User: The target is a DUF5067 domain-containing protein from Aggregatibacter, possibly just one domain of it, and the binder is an antibody Fv. Where does it sit?

Target: MKYFNLFTSLVLSSFLALSSVNAAEPKAKTTQPVQQSTKTKNTQEAALSQFKKSVDIHFEERDIVVDEDNQAYVLVKYSVENKSNKSIKSLYWIAAYLYDQQMIYSQDVPLNFAQPMAPKAKITVNLRIPFNQIPEQYRTLFTHLQEPIQVYSVARNVTFADGQQINVAN

Starting Fv: VH: EVQLVESGGGLVQPGGSLRLSCAASGFSIGRGAIHWVRQAPGKGLEWVASILTFAGETSYADSVKGRFTISADTSKNTAYLQMNSLRAEDTAVYYCARFGGYSLRRDEPWTAYWGQGTLVTVSS VL: DIQMTQSPSSLSASVGDRVTITCRASQSIGSLLAWYQQKPGKAPKLLIYSASKLASGVPSRFSGSRSGTDFTLTISSLQPEDFATYYCQQYFSYPFTFGQGTKVEIK

Backbone model:
Amino acid sequence: MKYFNLFTSLVLSSFLALSSVNAAEPKAKTTQPVQQSTKTKNTQEAALSQFKKSVDIHFEERDIVVDEDNQAYVLVKYSVENKSNKSIKSLYWIAAYLYDQQMIYSQDVPLNFAQPMAPKAKITVNLRIPFNQIPEQYRTLFTHLQEPIQVYSVARNVTFADGQQINVAN
Amino acid sequence: EVQLVESGGGLVQPGGSLRLSCAASGFSIGRGAIHWVRQAPGKGLEWVASILTFAGETSYADSVKGRFTISADTSKNTAYLQMNSLRAEDTAVYYCARFGGYSLRRDEPWTAYWGQGTLVTVSS
Amino acid sequence: DIQMTQSPSSLSASVGDRVTITCRASQSIGSLLAWYQQKPGKAPKLLIYSASKLASGVPSRFSGSRSGTDFTLTISSLQPEDFATYYCQQYFSYPFTFGQGTKVEIK
Repeated sequence: MKYFNLFTSLVLSSFLALSSVNAAEPKAKTTQPVQQSTKTKNTQEAALSQFKKSVDIHFEERDIVVDEDNQAYVLVKYSVENKSNKSIKSLYWIAAYLYDQQMIYSQDVPLNFAQPMAPKAKITVNLRIPFNQIPEQYRTLFTHLQEPIQVYSVARNVTFADGQQINVAN
Repeated sequence: EVQLVESGGGLVQPGGSLRLSCAASGFSIGRGAIHWVRQAPGKGLEWVASILTFAGETSYADSVKGRFTISADTSKNTAYLQMNSLRAEDTAVYYCARFGGYSLRRDEPWTAYWGQGTLVTVSS
Repeated sequence: DIQMTQSPSSLSASVGDRVTITCRASQSIGSLLAWYQQKPGKAPKLLIYSASKLASGVPSRFSGSRSGTDFTLTISSLQPEDFATYYCQQYFSYPFTFGQGTKVEIK
């Protein structure tokens, strides 16, 4: 997973996703004025604010687990809260892992709920990172459970059961 | 109480092979990582290889990739370094070491335990 | 690979002197740096871990500090038993790398 350059330190240092302006521009007209980038940035900031009012994604802890098949992985525990008055059908974020402001791993987290997540509900989400998916040079860092690996949740999308959605990074 | 004891060093001709052993006591090697570090006569310390025993994941210095293999036998609480295609520049004292906590516990401080070393001499 | 540049390569000092040894990392390693003492014919002994934390049983005259990628080992009052070679080691990422060493000689 070597897309660090697409998720620069701006995204990683703030988890606000406001600097993650994706190149997935709407087929913007060539006649668009210079203010198009300013309008896009303001739209991203508004979407992020709406996302944060609706969803809280909180990293709790990480651990090392060896399963019944002798497969070792990093277990990452999050709490996810629906802060809104609507049921959530799906949620998408990027989990970014940093040490000393350097990105060492990232993971796409698309969640689709078989039963929509009720308003004001809070759930635990457990993610697994197999050690062989971690870049070899950083595997040893994940074994230091006492060292603070910073975890950021980069907001991407929440879709409510009524079909409305908040899309932060395009 | 924590001990690491290397063995298997000796004199070997270029192109030859040796297998080093690192017998551990006072902790389980299955709960962390074992490292090999070498020191050529009169020189500094050079990391050689590591194994994350609980995951079976290995890493090697570029100077030894393809020639050396690190392994562990948790039932014997022993790590090994198989050294093939030996060269004169592999002449060194080889230490096994445990860096970090030996139980992977959240509250355990980082530590470093070293064996006494075993000499490998590669010479005609 | 992360290069660890250690200086000086050697020094001579008197008992009671304050001694400072430095290491510079070629890139950020956070605080994941250890200092070792090695006496002739012996394995290295851990002095400092996490840049500044004193290992168990190590005298309080030893201390470590970090400023960015610059790391310092200080011996506040050199003792005769401190004659040794000192190494820094980064343990942030593979390959783990050591400084070249600093030989401390007692006058």

Expert: The site spans the target's strand residues from E61 to A72, a patch around Y99 and D100, and helix and loop residues from F131 to E147. All structures and binding outcomes here are computed, not measured. Numbering runs sequentially along each chain, and antibody residues are marked VH or VL.

User: Does VL F92Y leave binding better or worse than the reference, our best design so far?

Expert: Worse, by prediction. In CDR-L3, the phenylalanine rests against target Y99, Y138 and L141. The mutant cannot be placed reliably; perhaps this hydrophobic patch accommodates the added hydroxyl poorly.

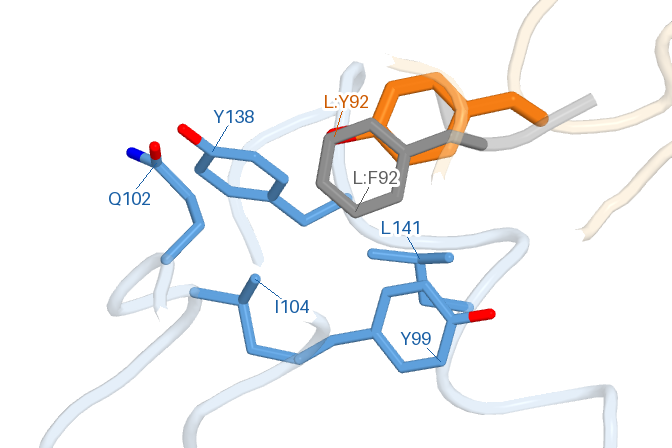
VL F92Y near target Y99, Y138 and L141, with the old side chain gray, the new one orange and target residues blue. The close-ups each come from a single predicted structure, whose polar contacts are dashed; a bond that most other predictions lack is treated as absent in the text.

User: How would the binder fare with VH F54L?

Expert: Likely worse than the reference. This CDR-H2 ring lies against target A72, F131 and T143. The smaller leucine may cover them less well in this version of the loop, though its pose is uncertain.

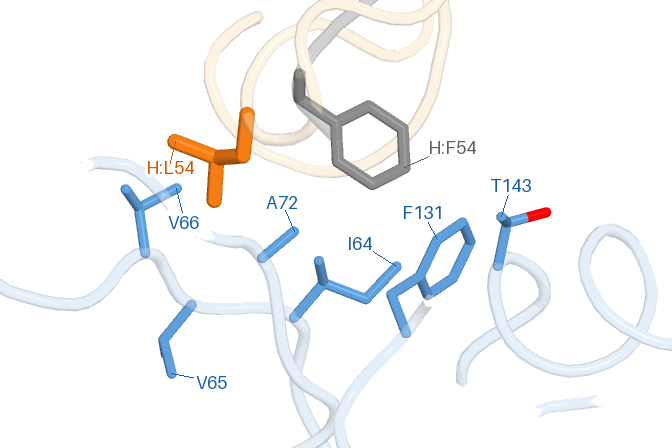
VH F54L near target A72, F131 and T143.

User: Tell me if VL G30T compromises binding.

Expert: Yes, predicted binding suffers severely. The CDR-L1 glycine grazes target Y99 and D100, and the mutant has no dependable pose. A branched side chain might crowd them or strain the loop.

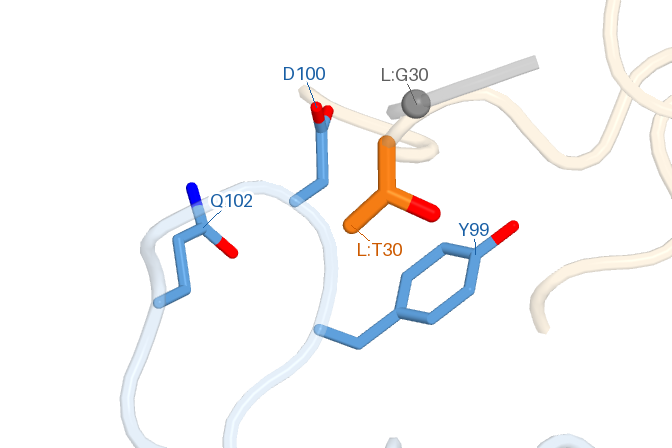
VL G30T near target Y99, D100 and Q102.

User: Do VH L52D, F54L and G56N together make the association less stable?

Expert: No, it is predicted to become more stable, and this becomes the reference. VH position 52 gives up target F131 and R139 for a light touch on T140. VH L54 keeps target T143, and VH N56 brushes Q71, where glycine had no steady partner. VH A55 also loses target F131, and VH S59 its hydrogen bond to E136. These thinner contacts don't explain the gain, and no single mutation can take credit.

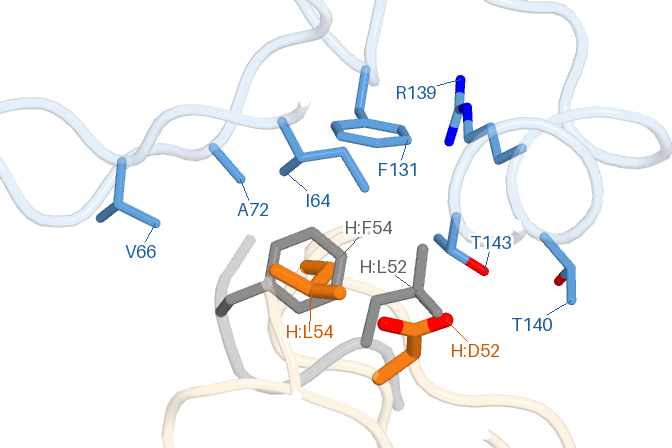
VH F54L and L52D near target F131, R139, T140 and T143.

User: Does the VL S50R mutant bind more tightly?

Expert: Yes, it is predicted to, and the mutation is carried forward. The CDR-L2 serine hydrogen-bonds to target E147. Arginine makes that a salt bridge and also lies along Q146, hydrogen-bonding to its side chain and backbone. Both reach and positive charge probably help.

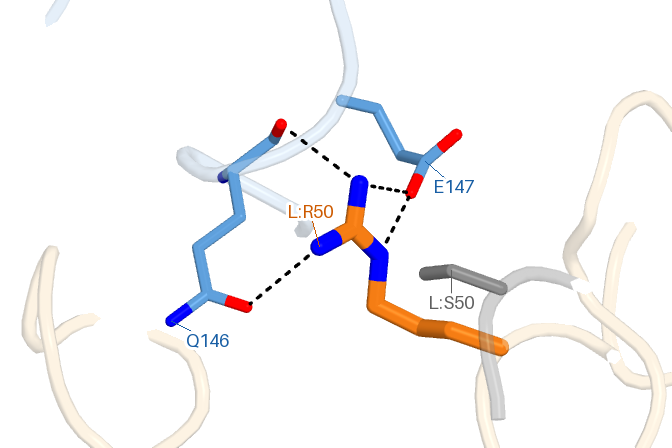
VL S50R near target Q146 and E147.

User: After VL S31M, S93F and F96D, does binding go down?

Expert: Yes, predicted binding drops sharply. In the reference, VL S31 skims target Y99 and E147, VL S93 meets Q137, and VL F96 covers T140. The mutant's placement is unresolved. Burying aspartate in place of a ring could be costly, but the effects cannot be separated.

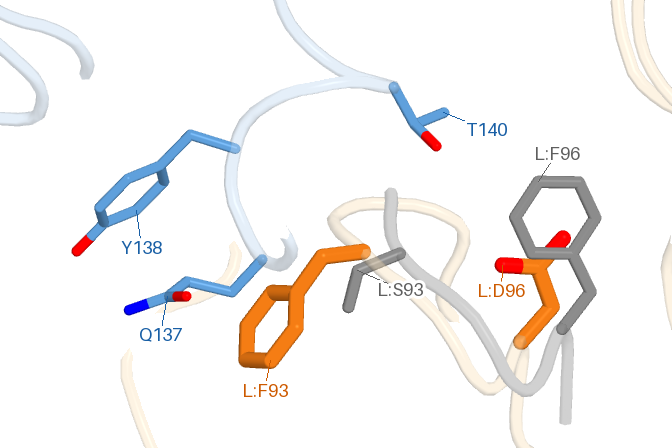
VL S93F and F96D near target Q137, Y138 and T140.

User: Is binding better or worse with VL I29L?

Expert: Neither; predicted binding is about equal, so the reference stays. Both isomers only graze target Y99 from CDR-L1, which probably leaves little to change.

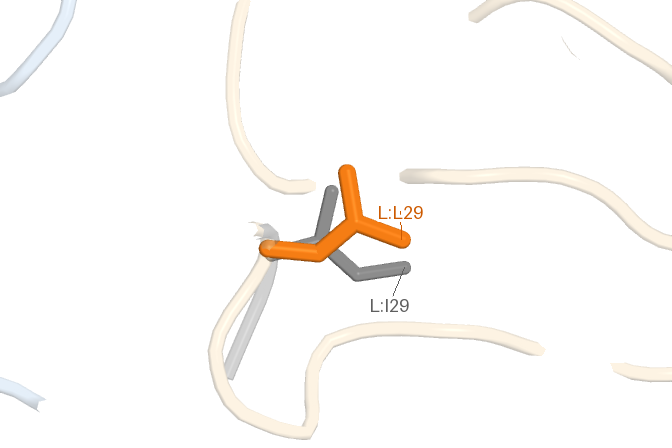
VL I29L, with no target residue close enough to draw.

User: Were the binder to carry VL Y91W, how would it fare?

Expert: Likely far worse. The CDR-L3 tyrosine sits against target H144, whereas tryptophan only brushes H144 and T140. VH W110 picks up H144, but VL R50 loses its packing against target Q146. The larger ring may unsettle its neighbours.

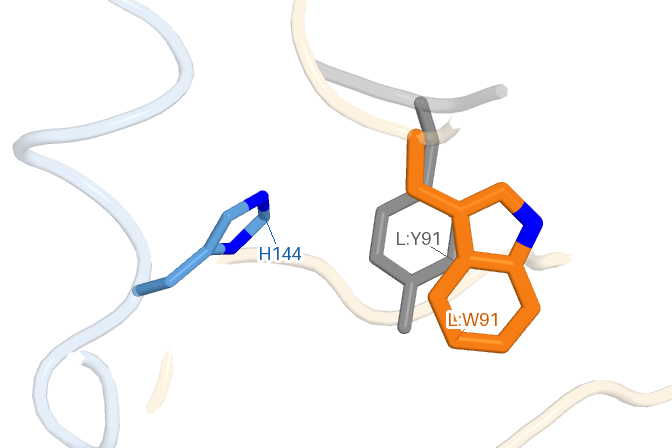
VL Y91W near target H144.

User: Do VH R31S and N56Y with VL F92W compromise binding?

Expert: Yes, heavily, according to the prediction. VH R31 in CDR-H1 only skims target V66 and N70, as VH N56 does Q71, while VL F92 nestles among Y99, Y138 and L141. That makes the tryptophan a suspect, but the mutations come together and yield no reliable pose.

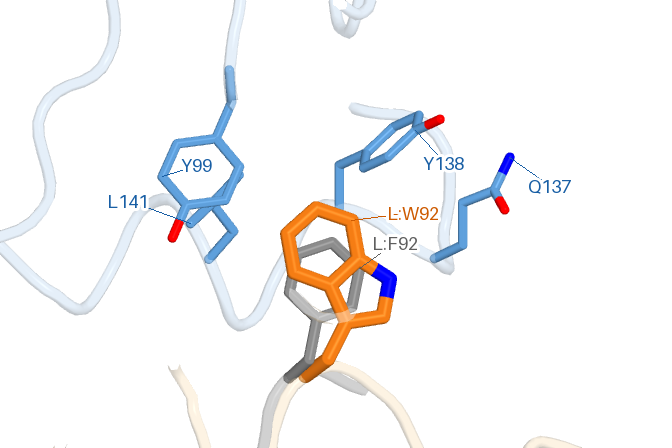
VL F92W, laid onto the earlier design's pose, near target Y99, Q137, Y138 and L141.

User: Does VH E57M destabilize the association?

Expert: Yes, the modelled association is less stable. Methionine still lies against target R139 but cannot form the CDR-H2 glutamate's salt bridge, so the charge appears to matter. VL R50 also loses part of its hold on target Q146.

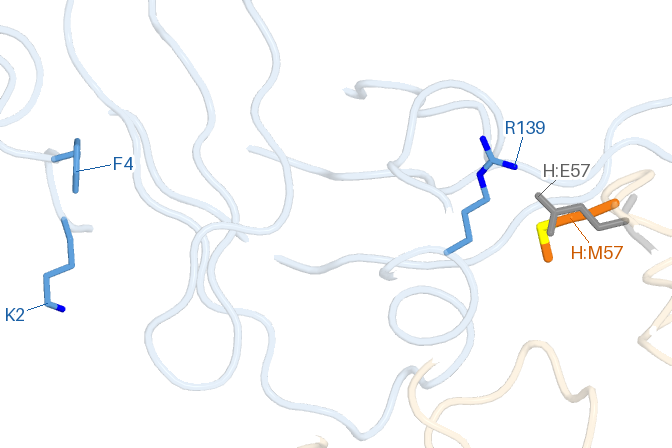
VH E57M near target K2, F4 and R139.

User: Does VL Y91L tighten binding?

Expert: No, predicted binding is weaker. A backbone hydrogen bond to target H144 replaces the ring's packing. VH L54 also loses target A72, VL F92 loses L141, and VL S93 loses Q137. With larger and smaller replacements both falling short, tyrosine's shape seems to suit H144.

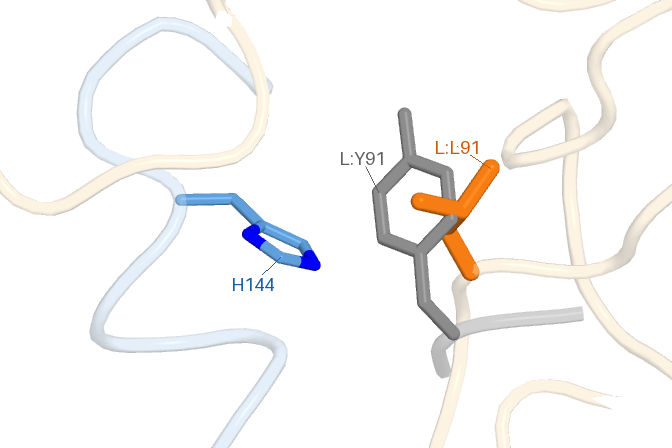
VL Y91L near target H144.

User: With VH L54F, VH E108D and VL R50S, does binding go down?

Expert: Yes, it is expected to. The restored VH F54 contacts target I64, A72, F131 and T143, where leucine meets V66 and A72 in the current reference. VH D108 in CDR-H3 retains the backbone hydrogen bond to target Q146. VL S50 keeps only a hydrogen bond to E147, while VH R106 loses target R62 and VL F92 loses L141. Removing the arginine plausibly hurts, given its earlier benefit alone.

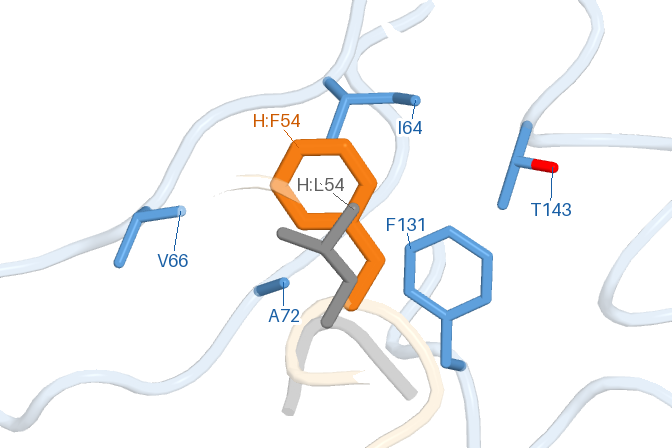
VH L54F near target I64, V66, A72, F131 and T143.

User: Is VL F92W alone better or worse?

Expert: Far worse, by prediction, with no trustworthy pose. Tryptophan may be too bulky for phenylalanine's place among target Y99, Y138 and L141. It could by itself account for the earlier loss alongside VH R31S and N56Y.

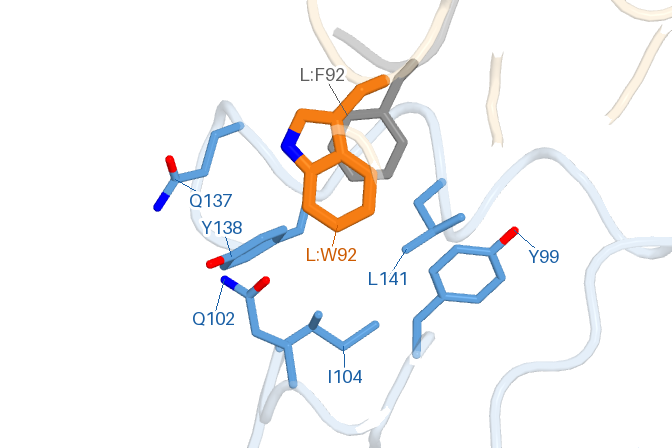
VL F92W near target Y99, Y138 and L141.

User: How would VH A55L fare?

Expert: Likely better, and it becomes the reference. This CDR-H2 alanine has no steady partner by now, whereas leucine reaches target F131, R139 and T140, perhaps reclaiming surface vacated by VH L52D. VH L54 also gains target T143, VH R106 gains L145, and VL F92 adds a backbone hydrogen bond to T140.

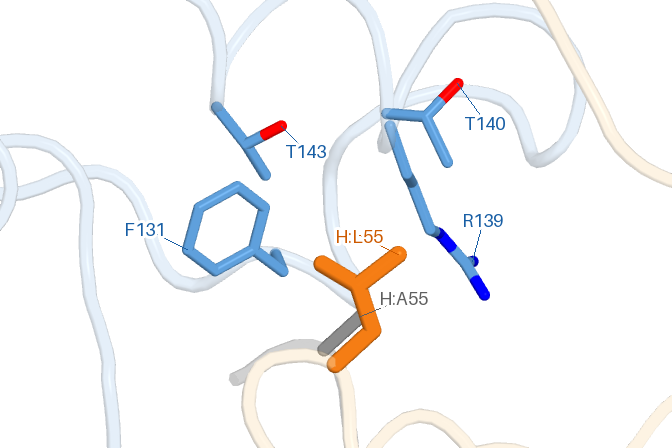
VH A55L near target F131, R139 and T140.

User: Tell me if VL S28K, G30H and F92M compromise binding.

Expert: Yes, predicted binding is compromised. VL position 28 shifts its hydrogen bond from target D100 to Q102. Unlike glycine, VL H30 presses against target Y99, D100, Q102 and Y138, hydrogen-bonding to D100 and Y138. VL M92 meets Q137 and Y138 but gives up Y99, L141 and the bond to T140. Elsewhere, VH L55 and VL L32 gain packing, while the VH E57 salt bridge and CDR-H3 contacts with target I64 and Q146 disappear. Those losses may outweigh the additions.

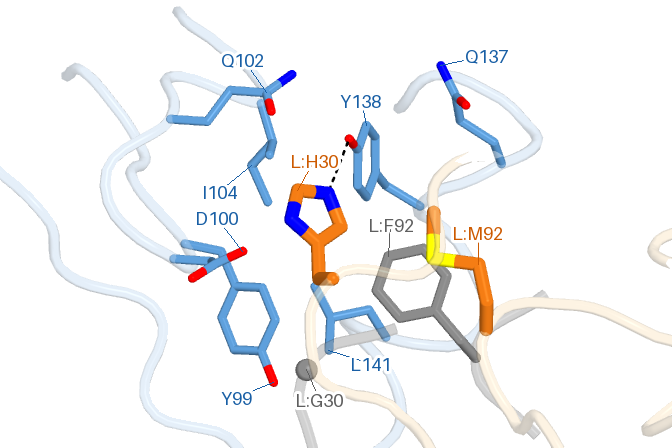
VL F92M and G30H near target Y99, D100, Y138 and L141.

User: Do VH R106Y with VL S93L and Y94V make the association less stable?

Expert: Yes, far less stable in the prediction. VH Y106 keeps target L145 but loses arginine's salt bridges to E61 and D63 and hydrogen bonds to R62 and Q146. VL L93 still meets target Q137, VL V94 loosens from T140, and VL F92 loses T140 and L141. The missing CDR-H3 charge is a plausible cause, though not isolated.

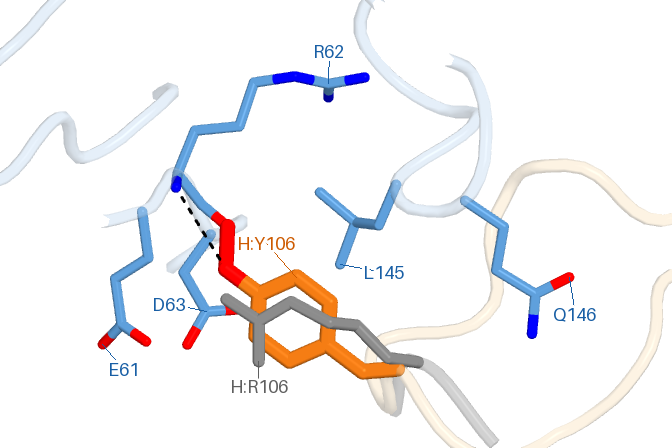
VH R106Y near target E61, R62, D63, L145 and Q146.

User: Does the VL L32I mutant bind more tightly?

Expert: No, predicted binding is essentially unchanged, and the reference stays. Isoleucine keeps this CDR-L1 position's contacts with target H144 and E147 and adds Y99, while VL Y91 gains a backbone hydrogen bond to H144. The additions bring no evident benefit.

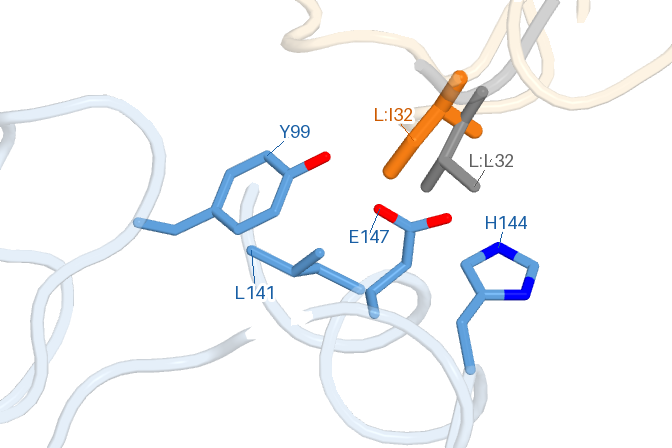
VL L32I near target Y99, H144 and E147.

User: Which design is best overall?

Expert: The one carrying VH L52D, F54L, A55L and G56N with VL S50R. It is predicted to bind far better than the start, with a confidently modelled interface.

Final Fv: VH: EVQLVESGGGLVQPGGSLRLSCAASGFSIGRGAIHWVRQAPGKGLEWVASIDTLLNETSYADSVKGRFTISADTSKNTAYLQMNSLRAEDTAVYYCARFGGYSLRRDEPWTAYWGQGTLVTVSS VL: DIQMTQSPSSLSASVGDRVTITCRASQSIGSLLAWYQQKPGKAPKLLIYRASKLASGVPSRFSGSRSGTDFTLTISSLQPEDFATYYCQQYFSYPFTFGQGTKVEIK

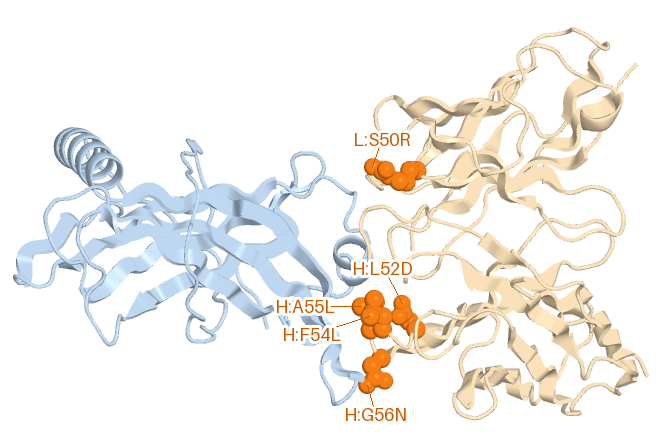
The final complex, with the target pale blue, the binder pale orange and side chains that differ from the start as orange spheres.

User: What does this target want from a binder?

Expert: The predictions favor complementary charges around closely fitted packing. VL R50 pairs with target E147 and VH E57 with R139, both supported by single mutations. VH R106 pairs with target E61 and D63, and framework VL R66 with D100, though neither is tested alone.

For packing, they favor leucine at VH 55 against target F131, R139 and T140, phenylalanine at VL 92 among Y99, Y138 and L141, and tyrosine at VL 91 against H144. VL Y94 and F96 also cover target T140. Swapping leucine and isoleucine at VL 29 or 32 looks neutral, while leucine at VH 54 appears in a better design only alongside neighbouring mutations. The predictions argue against removing the salt bridges or replacing the rings at VL 91 and 92, and most strongly against tryptophan at either position or threonine in place of VL G30.